Side-chain recognition at the surface of a HicB-like antitoxin

The only cysteine in the target, a HicB-like antitoxin of a toxin-antitoxin system, lay in a loop just ahead of a strand, close to a helix bearing nonpolar and acidic side chains. A 93-residue minibinder was modelled against this surface. All structures and binding effects described here were computed, and none was measured.

The target sequence: MKKHYKTLFEPQDEGGYTVTVPSLPGCISEGDSFDEALANIKEAIALYIESLKADGLPAPEENHLFLEIETYIEETTGA

The starting binder sequence: NFFSEKEILERFIKFALRYIIYLLEKGRSKRRAKAYVLRLRDLAEKAERSKDEKYSKFASEFIDEVEEGIEKNWSAEEFKELEEEILEKLAKL

Backbone model:
Amino acid sequence: MKKHYKTLFEPQDEGGYTVTVPSLPGCISEGDSFDEALANIKEAIALYIESLKADGLPAPEENHLFLEIETYIEETTGA
Amino acid sequence: NFFSEKEILERFIKFALRYIIYLLEKGRSKRRAKAYVLRLRDLAEKAERSKDEKYSKFASEFIDEVEEGIEKNWSAEEFKELEEEILEKLAKL
């Protein structure tokens, strides 16, 4: 069964990514590259869902809405 | 069916330990388990907006114990023992 969850990939200063899943609290993984982080979070999601199932709990539905908002920001120029 | 703050913390603890146990049983590196724990701490710090300080402190202490276990090269079985102990403590909280 195919399921969709929104994920957040945060680039790290030293390279690589930390990945979180807002609809699955505590479901986190990481990787030294984008491809590694993607593979790792898929594995983490699968285990998270299996853990819920083992405890007799339903998988949470994806209900997050990510919006890109354009706004005006005042320029902070040095004098 | 929304979870209380205590039930959310319980779910967080259960998954964290089960994921670490999974990584260790599959022979995954200690480095990956350690990287995971650092991200758990980041998440817990962002959730400090919790209105109940006792649960936020409990989460921090839990993460401290997990991090120590990784540094001491605990086996999967030792993390399973921690799960039993920490959940028992949480139930009394």
């Amino acid at each position: 069964m195919k399921k969709h969850y929104k994920t957040l990939f945060e680039p790290q200063d030293e390279g690589g990514y930390t990945v979180t899943v807002p609809s699955l609290p505590g479901c986190i993984s990481e990787g030294d590259s984008f491809d590694e982080a993607l593979a790792n979070i898929k594995e983490a999601i699968a285990l998270y869902i299996e853990s819920l199932k083992a405890d007799g709990l339903p998988a949470p539905e994806e209900n997050h809405l990510f919006l890109e908002i354009e706004t005006y920001i005042e320029e902070t120029t040095g004098a | 069916n929304f979870f209380s703050e205590k039930e959310i913390l319980e779910r967080f603890i259960k998954f964290a330990l089960r994921y670490i146990i999974y990584l260790l049983e599959k022979g995954r590196s200690k480095r990956r388990a350690k990287a995971y724990v650092l991200r758990l701490r980041d998440l817990a710090e962002k959730a400090e907006r919790s209105k109940d300080e006792k649960y936020s402190k409990f989460a921090s202490e839990f993460i401290d114990e997990v991090e120590e276990g990784i540094e001491k090269n605990w086996s999967a079985e030792e993390f399973k023992e921690l799960e039993e102990e920490i959940l028992e403590k949480l139930a009394k909280l």

In the starting model, the binder's first helix lay along the target's helix and placed Phe15 against the target's Gly26, Cys27, Leu47 and Tyr48. Its second helix crossed the strand carrying the target's Ile28. Each round made substitutions in the baseline, the best design up to that point.

The first round changed phenylalanine 15 to leucine and tyrosine 22 to phenylalanine, and the predicted effect on affinity was detrimental. The binder could no longer be placed with confidence. Leucine removed the flat ring beside the target's cysteine, while phenylalanine lacked the hydroxyl with which Tyr22 had hydrogen-bonded to the target's Glu43. Either loss could have mattered.

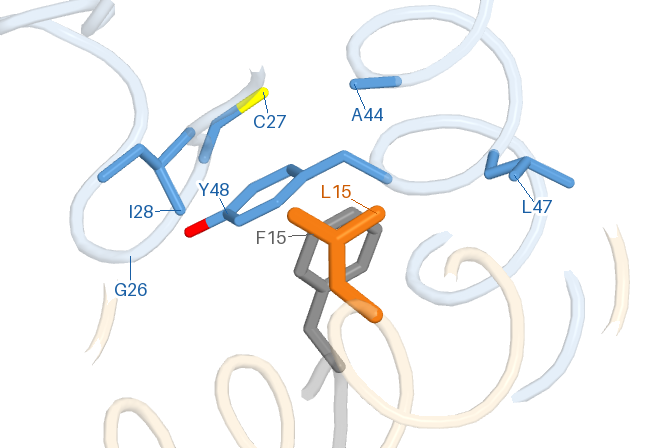
Phenylalanine 15 to leucine near the target's Cys27, Leu47 and Tyr48, with the old side chain gray, the new one orange and target residues blue. The close-ups each come from a single predicted structure, whose polar contacts are dashed; the description keeps to bonds found in a majority of the models.

As far as predicted binding went, phenylalanine 15 to aspartate with alanine 35 to glutamate was unfavorable. Again no reliable arrangement emerged. Aspartate brought charge to a largely nonpolar patch, and glutamate replaced an alanine that had grazed the target's Glu30, so both the cost of burying a charge and repulsion between acids were plausible causes.

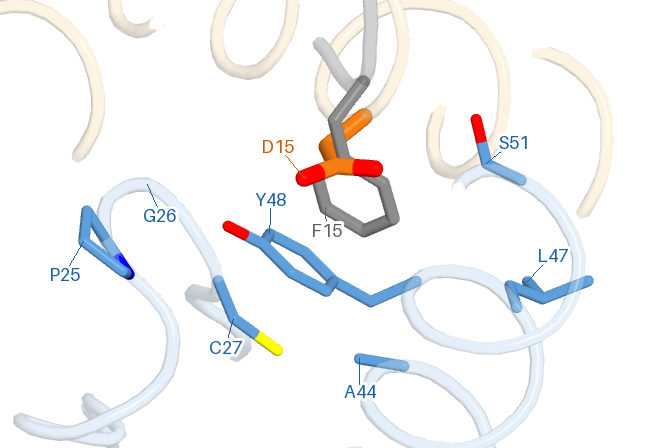
Phenylalanine 15 to aspartate beside the target's Cys27, Leu47 and Tyr48.

Leucine 40 to methionine was evaluated next, and this binder was predicted to bind about as strongly as the baseline. Leucine had only brushed the target's Gly26 and Ile28, and methionine brushed Ile28 alone. Exchanging nonpolar side chains at the margin apparently mattered little, and leucine stayed.

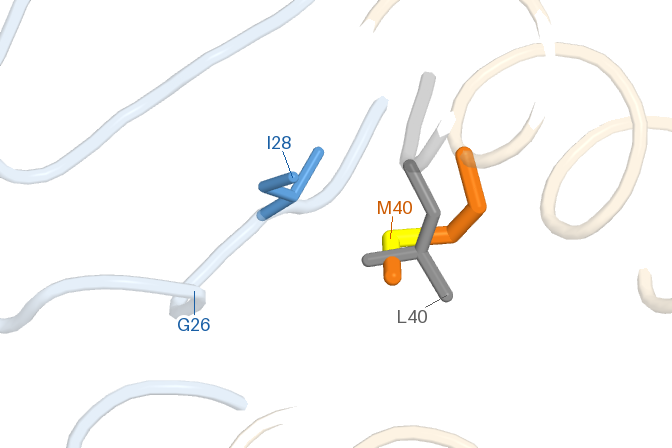
Leucine 40 to methionine near the target's Gly26 and Ile28.

Phenylalanine 15 to leucine, now paired with arginine 31 to leucine, was computed to disfavor binding. The docking was once more uncertain. Since the binder's Arg31 had made no lasting contact with the target, suspicion fell on the missing ring, although the pairing prevented a firm assignment.

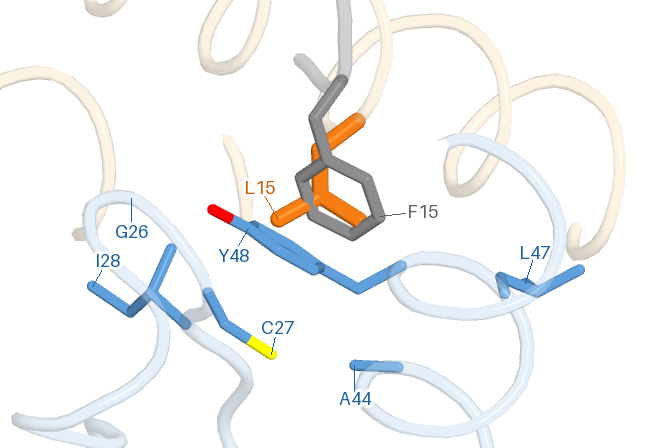
Phenylalanine 15 to leucine among the target's Gly26, Cys27, Leu47 and Tyr48.

The variant with asparagine 1 to serine and phenylalanine 3 to tryptophan was expected to be better able to bind. Neither original residue had held a steady contact, and serine made none either. Tryptophan, however, settled against the target's Leu52 and Pro60, suggesting that its larger ring reached a nonpolar patch that phenylalanine had missed. Both substitutions entered the baseline.

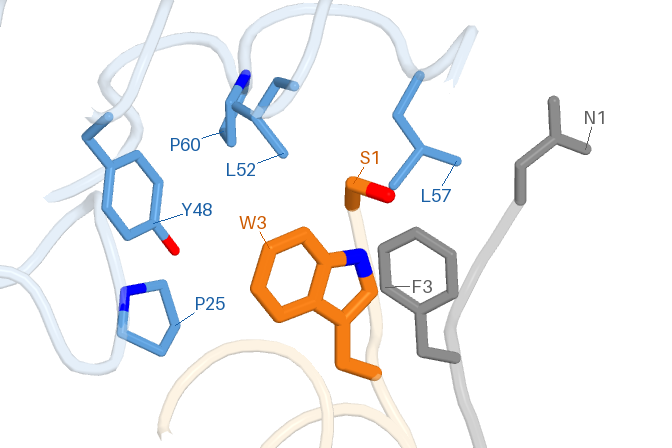
Phenylalanine 3 to tryptophan and asparagine 1 to serine, with the target's Pro25, Leu52 and Pro60.

Relative to that baseline, phenylalanine 15 to leucine with arginine 39 to tryptophan seemed, in the prediction, to disfavor complex formation strongly. The model failed to settle on a trustworthy complex. The binder's Arg39 had hydrogen-bonded to the target's Gln12 and Thr18, a role hard to fill with a rigid, bulky ring, and its removal may have compounded the loss of Phe15.

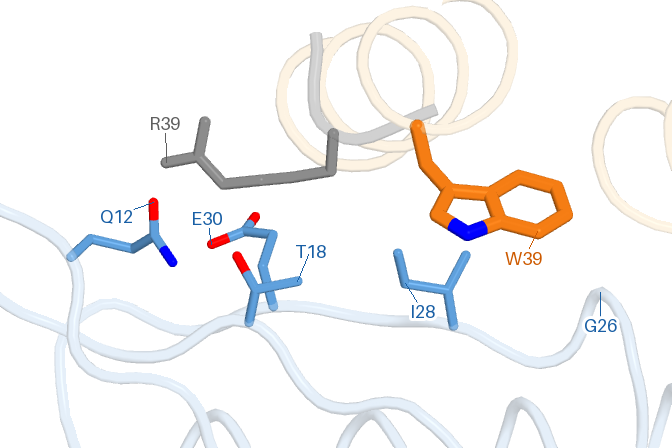
Arginine 39 to tryptophan near the target's Gln12, Thr18 and Glu30.

For phenylalanine 15 to tyrosine with arginine 18 to serine, the computed effect on affinity was detrimental. Tyrosine kept the ring's packing and added a hydrogen bond to the backbone of the target's Ala44. The short serine, however, lost the bond that Arg18 had made to the target's Ser51. That loss may have been responsible, or the new hydroxyl may have fitted poorly.

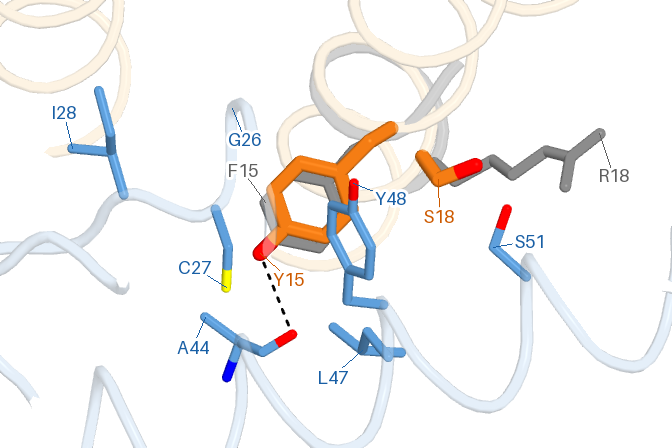
Phenylalanine 15 to tyrosine and arginine 18 to serine, with the target's Cys27, Ala44, Leu47 and Ser51.

In terms of modelled binding, phenylalanine 15 to histidine was roughly neutral. Histidine still lay against the target's Cys27, Ala44 and Tyr48, giving up Leu47 but hydrogen-bonding to the backbone of Ile28. Every ring tried here had preserved a defined complex, unlike the leucine and aspartate variants, which suggested a preference for a flat side chain. Phenylalanine was retained.

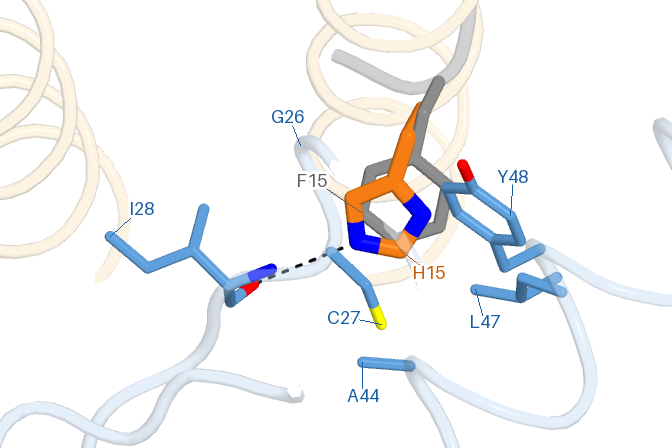
Phenylalanine 15 to histidine among the target's Cys27, Ile28, Ala44 and Tyr48.

Alanine 35 to lysine and leucine 43 to tyrosine were evaluated together, giving a binder predicted to bind more strongly than the baseline. Lysine reached the target's Asp32 to form a salt bridge that alanine could not make. Tyrosine kept leucine's contact with the target's Ile28, extended to Thr20 and Gly26, and hydrogen-bonded to the Gly26 backbone. Either could have helped, and both were carried forward, although the binder's Arg18 lost its bond to the target's Ser51.

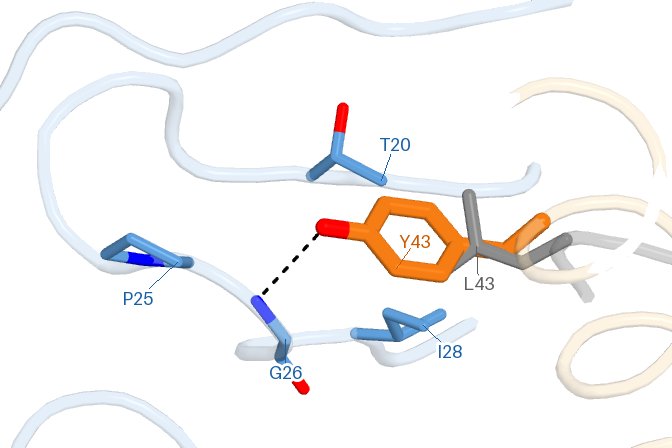
Leucine 43 to tyrosine beside the target's Thr20, Gly26 and Ile28.

Within the binding region, tyrosine 19 to asparagine with arginine 39 to asparagine was predicted to disfavor binding. The binder's Tyr19 had covered the target's Ala44 and Leu47 and hydrogen-bonded to Ser29, whereas asparagine scarcely reached Leu47. At position 39, asparagine bonded to the target's Thr18 but lost arginine's links to Gln12 and Glu14. Both replacements were probably too short.

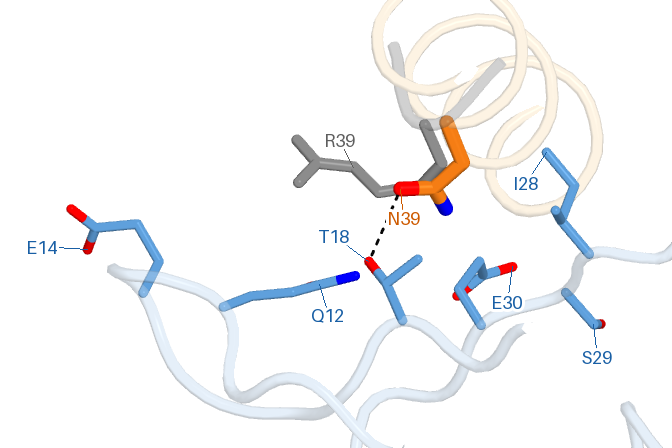
Arginine 39 to asparagine near the target's Gln12, Glu14, Thr18 and Glu30.

The variant with arginine 11 to methionine and tyrosine 22 to asparagine was expected to be about as able to bind as the baseline. Methionine gave up arginine's hydrogen bond to the target's Ser51 and salt bridge to Asp55, but touched Tyr48 as well as Leu52. Asparagine, like tyrosine, contacted the target's Leu47, and it hydrogen-bonded to Glu43. Gains and losses may have cancelled, and neither substitution was kept.

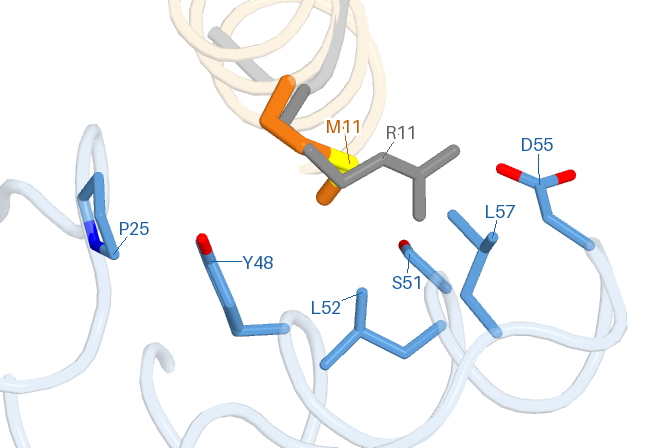
Arginine 11 to methionine near the target's Tyr48, Ser51, Leu52 and Asp55.

Compared with the baseline, arginine 11 to tyrosine with lysine 46 to arginine seemed to leave modelled complex formation little changed. Tyrosine traded arginine's polar contacts for packing against the target's Leu52 and Leu57, while the binder's Arg18 picked up the salt bridge to Asp55. Position 46 paired with the target's Glu10 as either lysine or arginine. Position 11 thus appeared tolerant of large side chains, and the baseline stood.

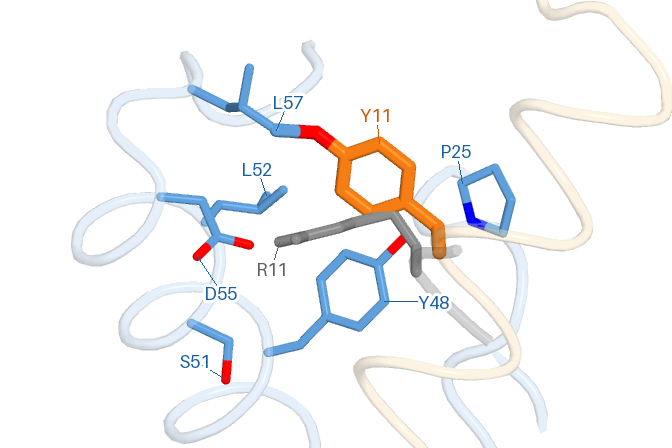
Arginine 11 to tyrosine near the target's Leu52, Asp55 and Leu57.

The predicted effect on affinity of tyrosine 22 to leucine was beneficial. Tyrosine had rested on the target's Glu43 and Leu47, whereas leucine rested on Glu43 alone. Elsewhere, the target's Glu14 switched partners from the binder's Arg39 to Lys35. These contacts did not explain the gain, but the ring was evidently dispensable, and leucine was adopted.

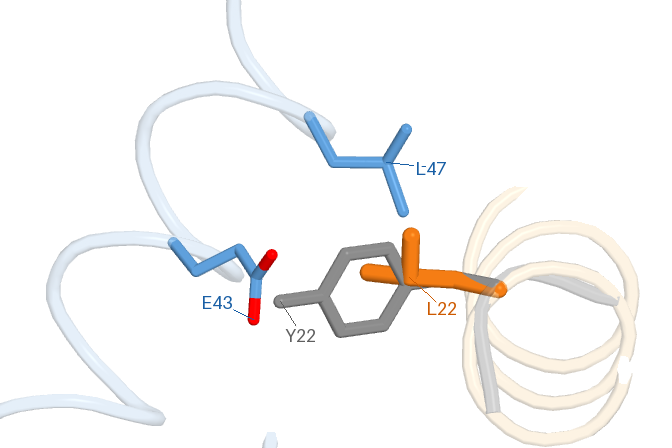
Tyrosine 22 to leucine beside the target's Glu43 and Leu47.

As far as computed binding went, glutamate 48 to alanine was essentially neutral. Neither side chain engaged the target. The salt bridge between the binder's Arg39 and the target's Glu14 returned without evident benefit, and glutamate remained.

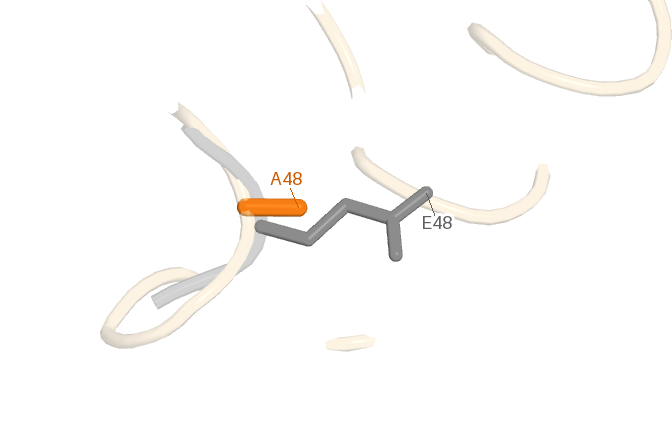
Glutamate 48 to alanine, with no target residue near enough to draw.

Tyrosine 36 to isoleucine and serine 56 to glycine were evaluated as a pair, and this binder was predicted to bind more strongly than the baseline. Tyrosine had lain on the target's Ile28 and hydrogen-bonded to its backbone. Isoleucine touched the target's Ser29 instead, and the binder's Arg39 moved onto Ile28, perhaps using the freed space. The binder's Tyr43 and Lys46 lost their contacts with the target's Thr20 and Glu10, respectively. Position 56, in the third helix, stayed clear of the target, but an indirect contribution could not be excluded. Both substitutions were kept.

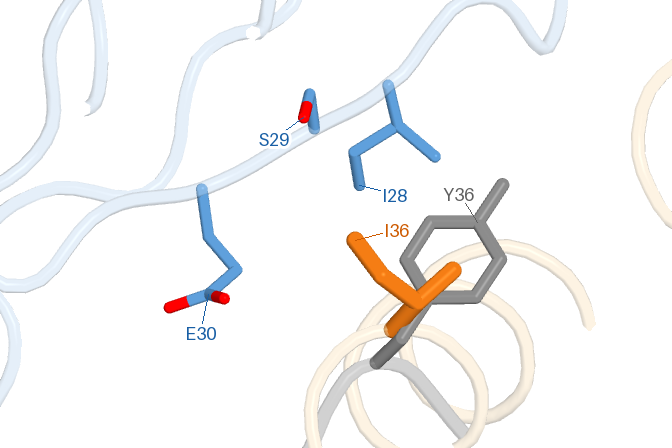
Tyrosine 36 to isoleucine near the target's Ile28, Ser29 and Glu30.

Alanine 33 to leucine with alanine 47 to leucine, both in the binder's second helix, was computed to favor binding. Neither position made steady contact with the target before or after, so the interface offered no explanation. The larger side chains may have improved packing within the binder. Both joined the baseline.

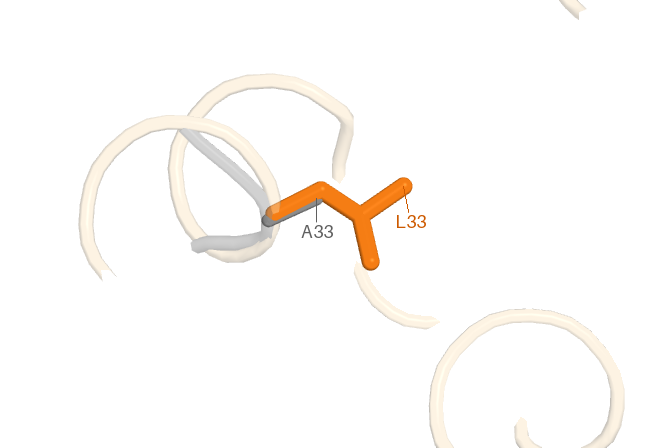
Alanine 33 to leucine, with no target residue close enough to appear.

The variant with lysine 26 to arginine and tyrosine 43 to leucine was expected to be less able to bind. Arginine preserved lysine's packing and salt bridge with the target's Glu43. Leucine touched the target's Gly26 and Ile28 but could not supply tyrosine's hydrogen bond to the Gly26 backbone, and the binder's Trp3 lost contact with the target's Pro25. Together with the earlier gain when tyrosine arrived, this pointed to a useful hydroxyl, though neither round isolated it.

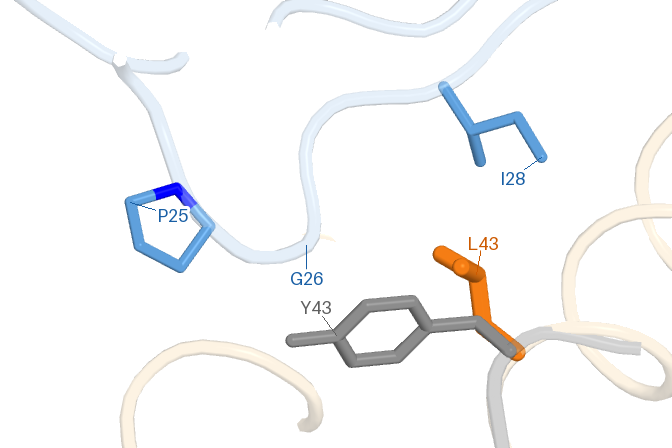
Tyrosine 43 to leucine near the target's Pro25, Gly26 and Ile28.

Relative to the baseline, glutamate 5 to aspartate seemed to leave predicted complex formation about the same. This first-helix position had no persistent target contact with either acid, and the substitution was not adopted.

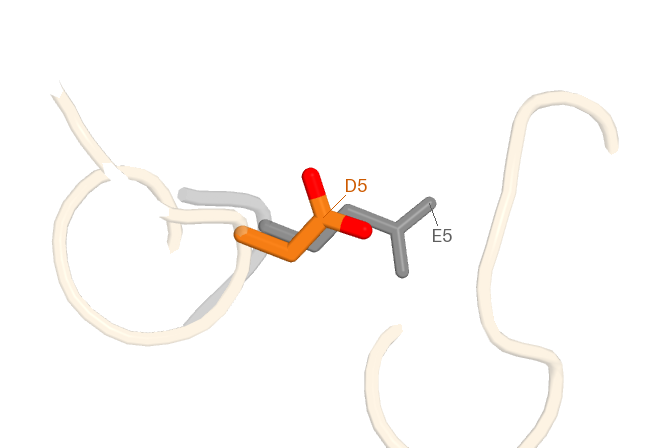
Glutamate 5 to aspartate, with no target residue within drawing range.

The best design overall carried Ser1, Trp3, Leu22, Leu33, Lys35, Ile36, Tyr43, Leu47 and Gly56. It was predicted to bind far better than the starting binder, with a confidently modelled interface.

The final binder sequence: SFWSEKEILERFIKFALRYIILLLEKGRSKRRLKKIVLRLRDYAEKLERSKDEKYGKFASEFIDEVEEGIEKNWSAEEFKELEEEILEKLAKL

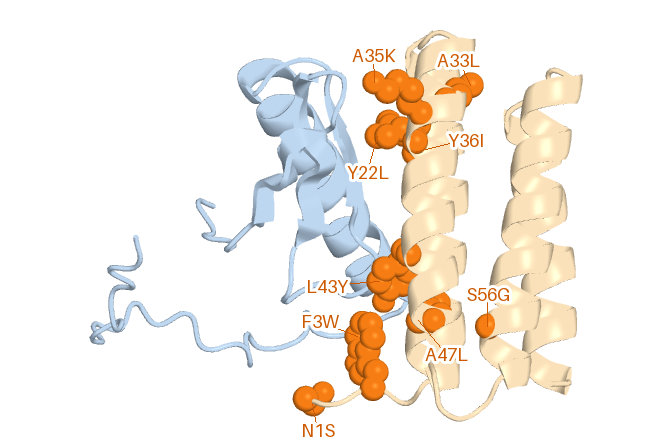
The whole final complex, with the target pale blue, the binder pale orange and side chains that differ from the start as orange spheres.

The predictions favored an aromatic center, with a flat ring at binder position 15 against the target's Cys27, Ala44 and Tyr48, and Tyr19 spanning the target's Ser29, Ala44 and Leu47. The preferred design extended this with tryptophan at position 3 on the target's Pro25, Leu52 and Pro60, and tyrosine at 43 bonded to the target's Gly26 backbone. Smaller aliphatic side chains suited positions 22 and 36.

Around that center, the models favored long, basic side chains. The binder's Arg11 and Lys14 faced the target's Asp55, Arg18 its Ser51, and Lys26 its Glu43, although position 11 also accepted methionine or tyrosine. The binder's Arg31, Arg32 and Lys35 met the acidic cluster of the target's Glu30, Asp32 and Glu36, while Arg39 lay across the target's strands. The choices to avoid, all inferred from paired substitutions, were leucine or aspartate at binder position 15, an acid at 35, short side chains at 18, 19 or 39, tryptophan at 39, and a return to leucine at 43.